Student: The target is a peptidyl-prolyl cis-trans isomerase from Gammaproteobacteria.

Target sequence: MSGELSCVHEQARVYAHMTLMLDDGSVADSSRANGKPALIELGNESVSAALEQQLLGMKVGDKKTFKLAANDAFGESNPNLIQFMDIQNFPQDIDVSEGAVLAFEQPSGEPMPGIIREVQGHSVKVDFNHPLAGHTVTFEIEVLSIDNPPQTH

Starting binder: QKEEPPNLRPPDGAQSLEDLIEMLQRMIEYYEENPGDDERRRGQLYLAVIGLRWFIRQLEKQEERRRRRQ

Predicted starting complex, target first:
Amino acid sequence: MSGELSCVHEQARVYAHMTLMLDDGSVADSSRANGKPALIELGNESVSAALEQQLLGMKVGDKKTFKLAANDAFGESNPNLIQFMDIQNFPQDIDVSEGAVLAFEQPSGEPMPGIIREVQGHSVKVDFNHPLAGHTVTFEIEVLSIDNPPQTH
Amino acid sequence: QKEEPPNLRPPDGAQSLEDLIEMLQRMIEYYEENPGDDERRRGQLYLAVIGLRWFIRQLEKQEERRRRRQ
């Protein structure tokens, strides 16, 4: 008797193929392309309650597609993580175009990736949010296996 | 909340996109090998890994475009 024959319960560990799509039709992430199933743990606040609700009751082999608004997915964009920089402070041979990802320097010495969102005159809008923050995300999930915790009653 | 913005600066010179990609891949490997005992931390690391993979894909596209223009 295995958890593969039961449905997803609270606090389950779910191995699934998961594809994340944005409203522009692009694929933001795919466990199939990465060659590894995603592990989704319920009941530990690692994923939103909305995502957990979508998984509860699913069975091995089930495939489900649903949308989560930003607040229920990767969070809203935090304006404190958006910085405006002077384009003159960028090396001339670096690509400072909309959508480019650059490594930015921290005082700690550890680089941090940021996304160029807009270049307007001398002002460069750089976004240090999680790249999926602020987006409605479409999740396509196919359950591969379920490991439910022991039930006492 | 009175917040100070991150003190982030543009790179001083040309970046090696390959070096940046390798750094991000090593961060992913570290997170996946060291999930820790804290369930909340494991969830935070999961979200971070998705973001890191997204960044890597964008950097790979940037490198491909650069190579084609040579």

All structures and effects discussed here are computational predictions, evaluated at the interface, rather than measurements.

What happens in the first round, with L8→F/M23→P/R42→Q in the binder?

Tutor: It ranks worse. In the binder's N-terminal loop, F8 trades target F104 for Q83. Q42, in helix 2, still meets target E41 but lacks the charge for arginine's salt bridge. P23 keeps touching target P111, though proline may strain helix 1. Any of these could contribute.

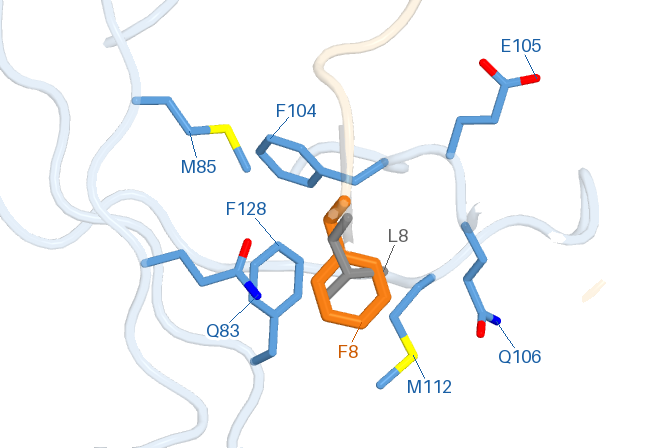
L8→F near target Q83, F104, M112 and F128, with the old side chain gray, the new one orange and target residues blue. Dashes in these pictures mark polar contacts in a single prediction; the text counts only contacts that most of the models share.

Student: Back on the starting design, what about M27→E/L59→Q?

Tutor: Predicted binding is far weaker, with no reliable placement of the binder. L59, in helix 2, lies against target V101, while M27, in helix 1, has no consistent partner. Making both polar may cost hydrophobic contact or destabilize the binder itself.

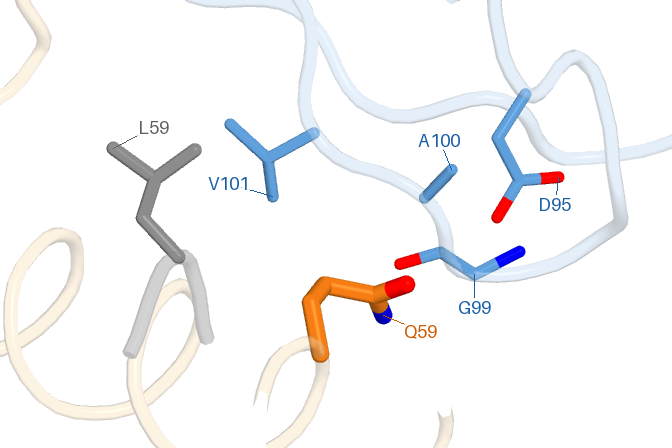
L59→Q, overlaid on the earlier pose, near target A100 and V101.

Student: And P11→L/R42→K/F55→K?

Tutor: The calculation strongly disfavors it and leaves the pose uncertain. Binder F55 normally covers target V101, P113, I115 and P131, an unwelcoming, nonpolar place for lysine's charge. That is a plausible cause, but the loop proline beside target I94 and the arginine paired with target E41 change too.

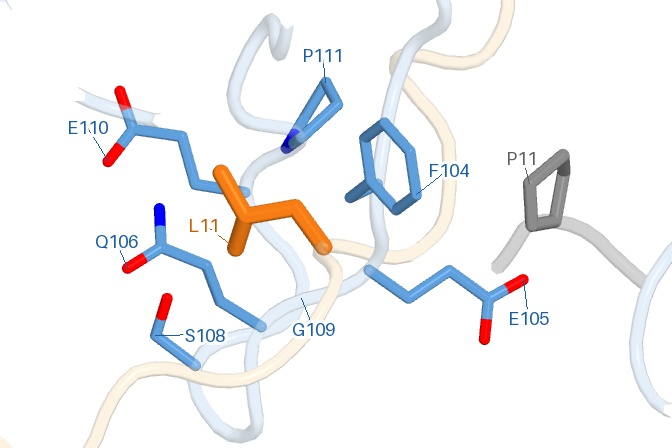
P11→L, overlaid on the earlier pose, near target F104, E105 and Q106.

Student: How does L8→H/G13→M fare in the loop?

Tutor: It ranks far worse, again without a trustworthy complex. The baseline's L8 nestles among target F104, Q106, M112 and F128, mostly greasy neighbors that may suit histidine poorly. G13 only grazes target P91, but replacing glycine could restrict the loop's shape.

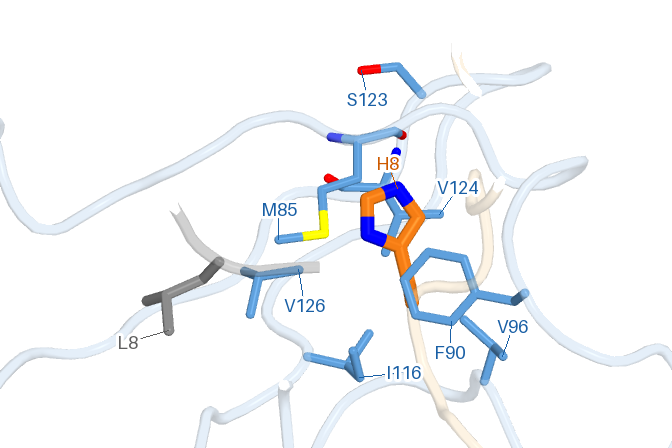
L8→H, overlaid on the earlier pose, near target M85, F90 and V96.

Student: What does Y46→F do?

Tutor: It is superior by the score and becomes the baseline. This helix 2 ring keeps its contact with target M18 and adds I40 and V47. Only a hydroxyl is removed, so the ring presumably settles more easily among these nonpolar side chains.

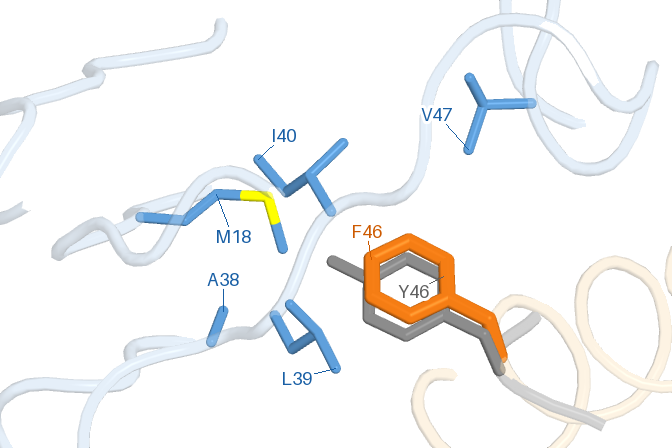
Y46→F beside target M18, I40 and V47.

Student: With F46 in place, what about G13→E/Q15→T/A48→Q?

Tutor: This variant is predicted to bind more weakly. Binder Q15 rests against target I94 and A103 and hydrogen-bonds to the A103 backbone. The shorter threonine still touches A103 but loses the bond and I94, which may explain the drop. E13 and Q48 make only glancing contacts, like the residues they replace.

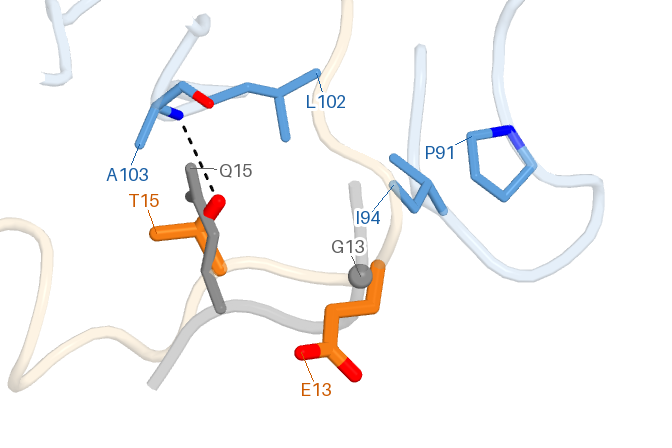
Q15→T and G13→E near target P91, I94 and A103.

Student: How about P10→L/L17→Y/Q62→R?

Tutor: The ranking is about the same, so the baseline stays. L10 adds target F104 to proline's contacts with M85, N89 and F90, and position 17 stays off the interface. Late in helix 2, R62 gains a salt bridge to target D95 and hydrogen bonds to S97 and the E98 backbone, but gives up glutamine's bond to the V101 backbone. New contacts need not mean a net gain.

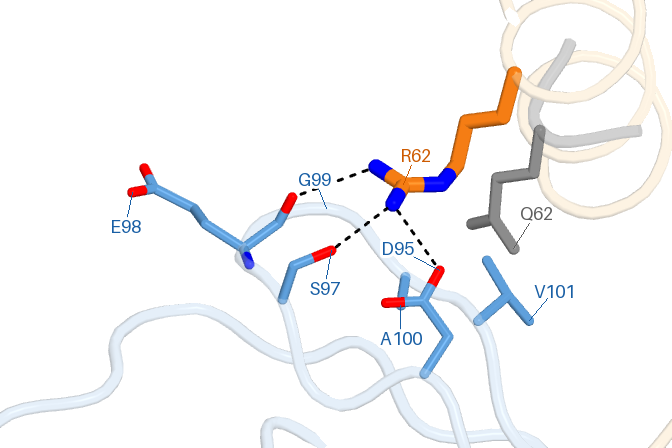
Q62→R among target D95, S97, E98 and V101.

Student: And P11→T/Q15→H/Q62→E?

Tutor: It is far inferior by the score, and no dependable pose emerges. The binder loses a proline that may brace its loop, plus both glutamines that hydrogen-bond to the target backbone at A103 and V101. Their separate costs are unknown.

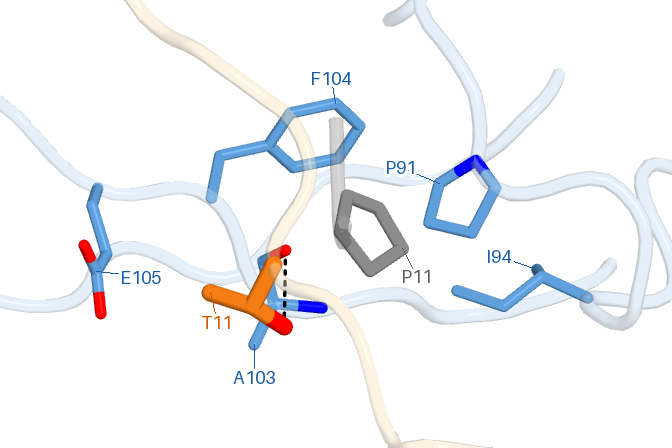
P11→T near target I94, A103 and E105.

Student: What comes of P5→V/L24→F/Q58→I?

Tutor: Predicted binding is stronger, and all three mutations carry forward. In helix 1, L24 has no regular partner, whereas the larger F24 reaches target V101 and P113. V5 keeps proline's contact with target L81, and I58 touches target V101 less than glutamine does. Filling nonpolar space with F24 is an appealing explanation, though no variant isolates it.

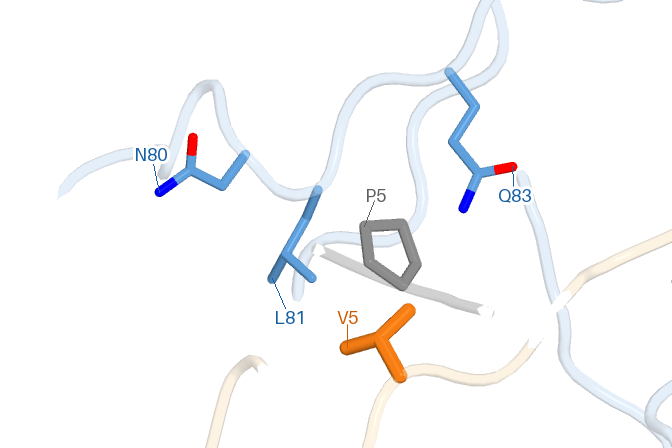
P5→V beside target N80, L81 and Q83.

Student: What if that baseline takes F46→H?

Tutor: The calculation is essentially indifferent, and F46 stays. By now the phenylalanine only skims target M18, I40 and their neighbors, and histidine makes no lasting contact. Despite the earlier gain here, the position seems to contribute little in this baseline.

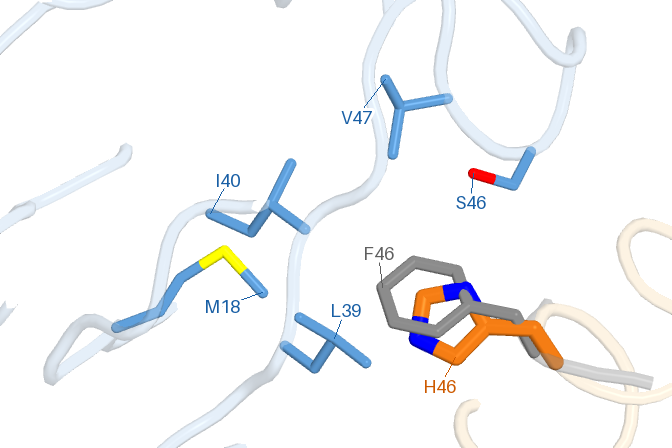
F46→H near target M18, I40 and V47.

Student: What about A14→V/L47→D/W54→Y?

Tutor: It ranks about level and is not kept. In the loop, V14 makes firmer contact with target D93. In helix 2, D47 preserves leucine's contact with target F74 and its backbone hydrogen bond to H130, which needs no particular side chain. Y54 meets target A28, P131 and L132, just as tryptophan does.

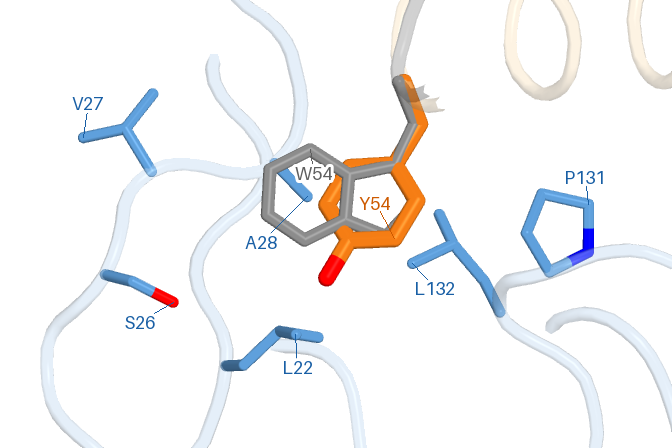
W54→Y beside target A28, P131 and L132.

Student: And W54→Y together with K2→L?

Tutor: The calculation favors this pair, making it the baseline. Near the binder's N-terminus, L2 exchanges lysine's contact with target N80 for one with L81, a natural hydrophobic match. Y54 keeps the same partners, while binder R53 and R57 gain contact with target D29 and A28, respectively. The previous round's tie hints that L2 matters, but other mutations there could have masked a benefit from Y54.

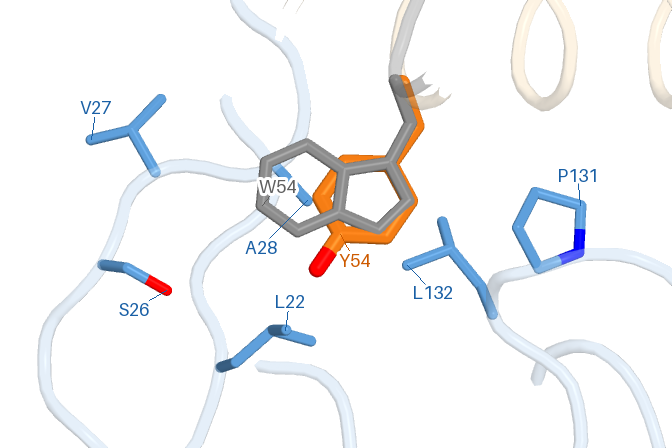
W54→Y near target V27, A28, P131 and L132.

Student: What does Q15→F do alone?

Tutor: It is predicted to bind far more weakly. Phenylalanine cannot make the hydrogen bond to the target's A103 backbone, and it holds no steady contact with I94 or anything else. Binder L20, M27 and Y31 lose contacts too. This single mutation shows that Q15 matters to the prediction, probably by fastening the loop.

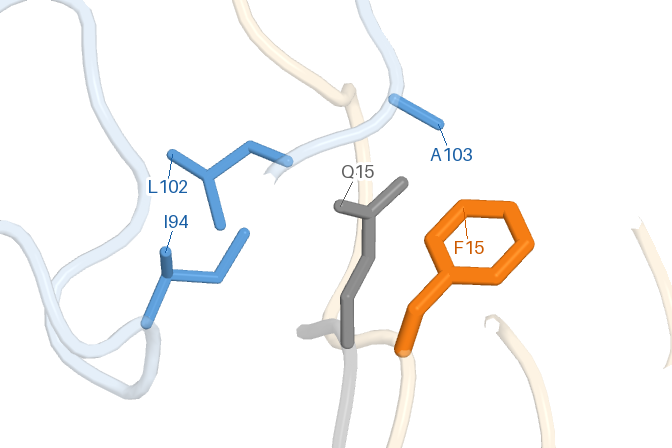
Q15→F near target I94, L102 and A103.

Student: How does V5→L/P10→I compare?

Tutor: Predicted binding is about unchanged, so neither is adopted. L5 extends from target L81 to Q83 and F128, and I10 adds target F104, as leucine did earlier. These loop positions appear to accept larger nonpolar residues without a clear reward.

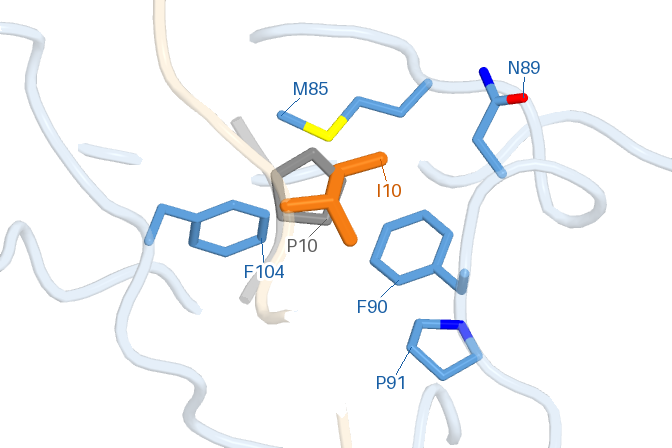
P10→I beside target M85, N89, F90 and F104.

Student: And L20→W/F24→W/I50→K?

Tutor: That is heavily disfavored, and the prediction cannot place the binder with confidence. In the baseline, binder L20 sits against target L102 and A103, F24 against V101 and P113, and I50 against F74. Two tryptophans may overcrowd the helix 1 face, and lysine would bring charge to a hydrophobic contact.

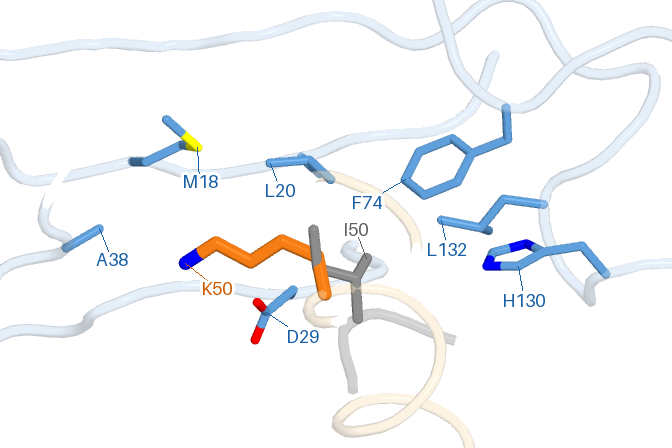
I50→K, near target L20, D29 and F74.

Student: What about Q15→T/G43→V?

Tutor: It ranks far worse. T15 loses the hydrogen bond to target A103 and here has no stable contact at all. In helix 2, V43 presses against target S46, which glycine only brushes, while binder L47 loses that contact. Valine may add crowding, but the result fits every other replacement of Q15.

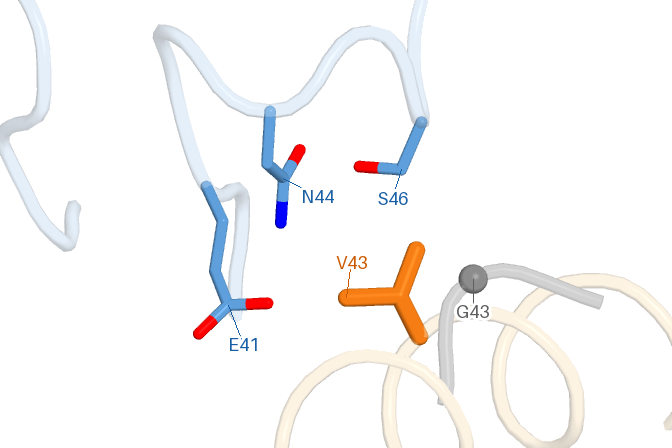
G43→V near target E41, N44 and S46.

Student: And Y54→V/R57→I?

Tutor: The two designs are roughly tied by the score, and the baseline stands. V54 still reaches target A28, P131 and L132, so an aromatic ring seems unnecessary there. I57 has only a faint hold on target V27 and A28, where arginine lies more snugly.

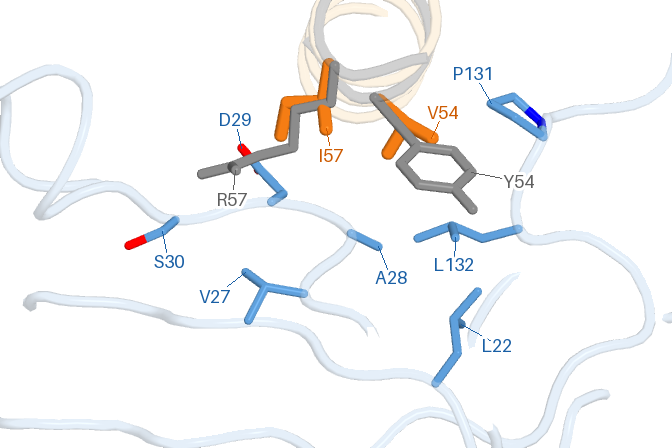
Y54→V and R57→I near target V27, A28, P131 and L132.

Student: Which design is best overall?

Tutor: The one carrying K2→L/P5→V/L24→F/Y46→F/W54→Y/Q58→I. It ranks far better than the start, and its interface is predicted with confidence.

Final binder: QLEEVPNLRPPDGAQSLEDLIEMFQRMIEYYEENPGDDERRRGQLFLAVIGLRYFIRILEKQEERRRRRQ

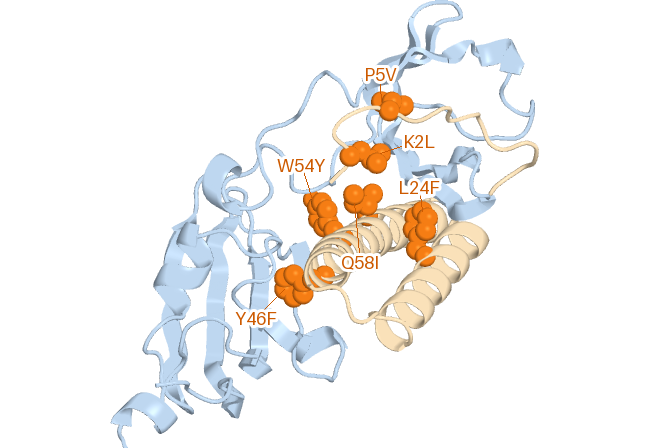
The final complex, with the target pale blue, the binder pale orange and side chains that differ from the start as orange spheres.

Student: So what does this target want from a binder?

Tutor: The predictions favor a broad nonpolar interface secured by hydrogen bonds to the target backbone. The clearest requirement is glutamine at binder position 15, bonding to target A103. The best design also pairs the backbone of binder R9 with target E105, and those of L47 and G51 with target H130.

They also favor keeping binder F24, F55 and L59 around target V101 and its hydrophobic neighbors, L20 at target L102 and A103, L8 at target M112 and F128, and I50 at target F74. Nonpolar residues at binder positions 2 and 5 suit target L81, while binder R42 and R53 supply salt bridges to target E41 and D29. Evidence for these comes from contacts and combined mutations, so it is less direct.

Binder positions 10, 47, 54 and 57 look tolerant, and 46 accepts histidine, though phenylalanine ranks above tyrosine. The predictions argue against replacing Q15 and, more tentatively, against replacing P11, putting proline or extra tryptophans into helix 1, or introducing polar or charged side chains at 8, 50, 55 and 59.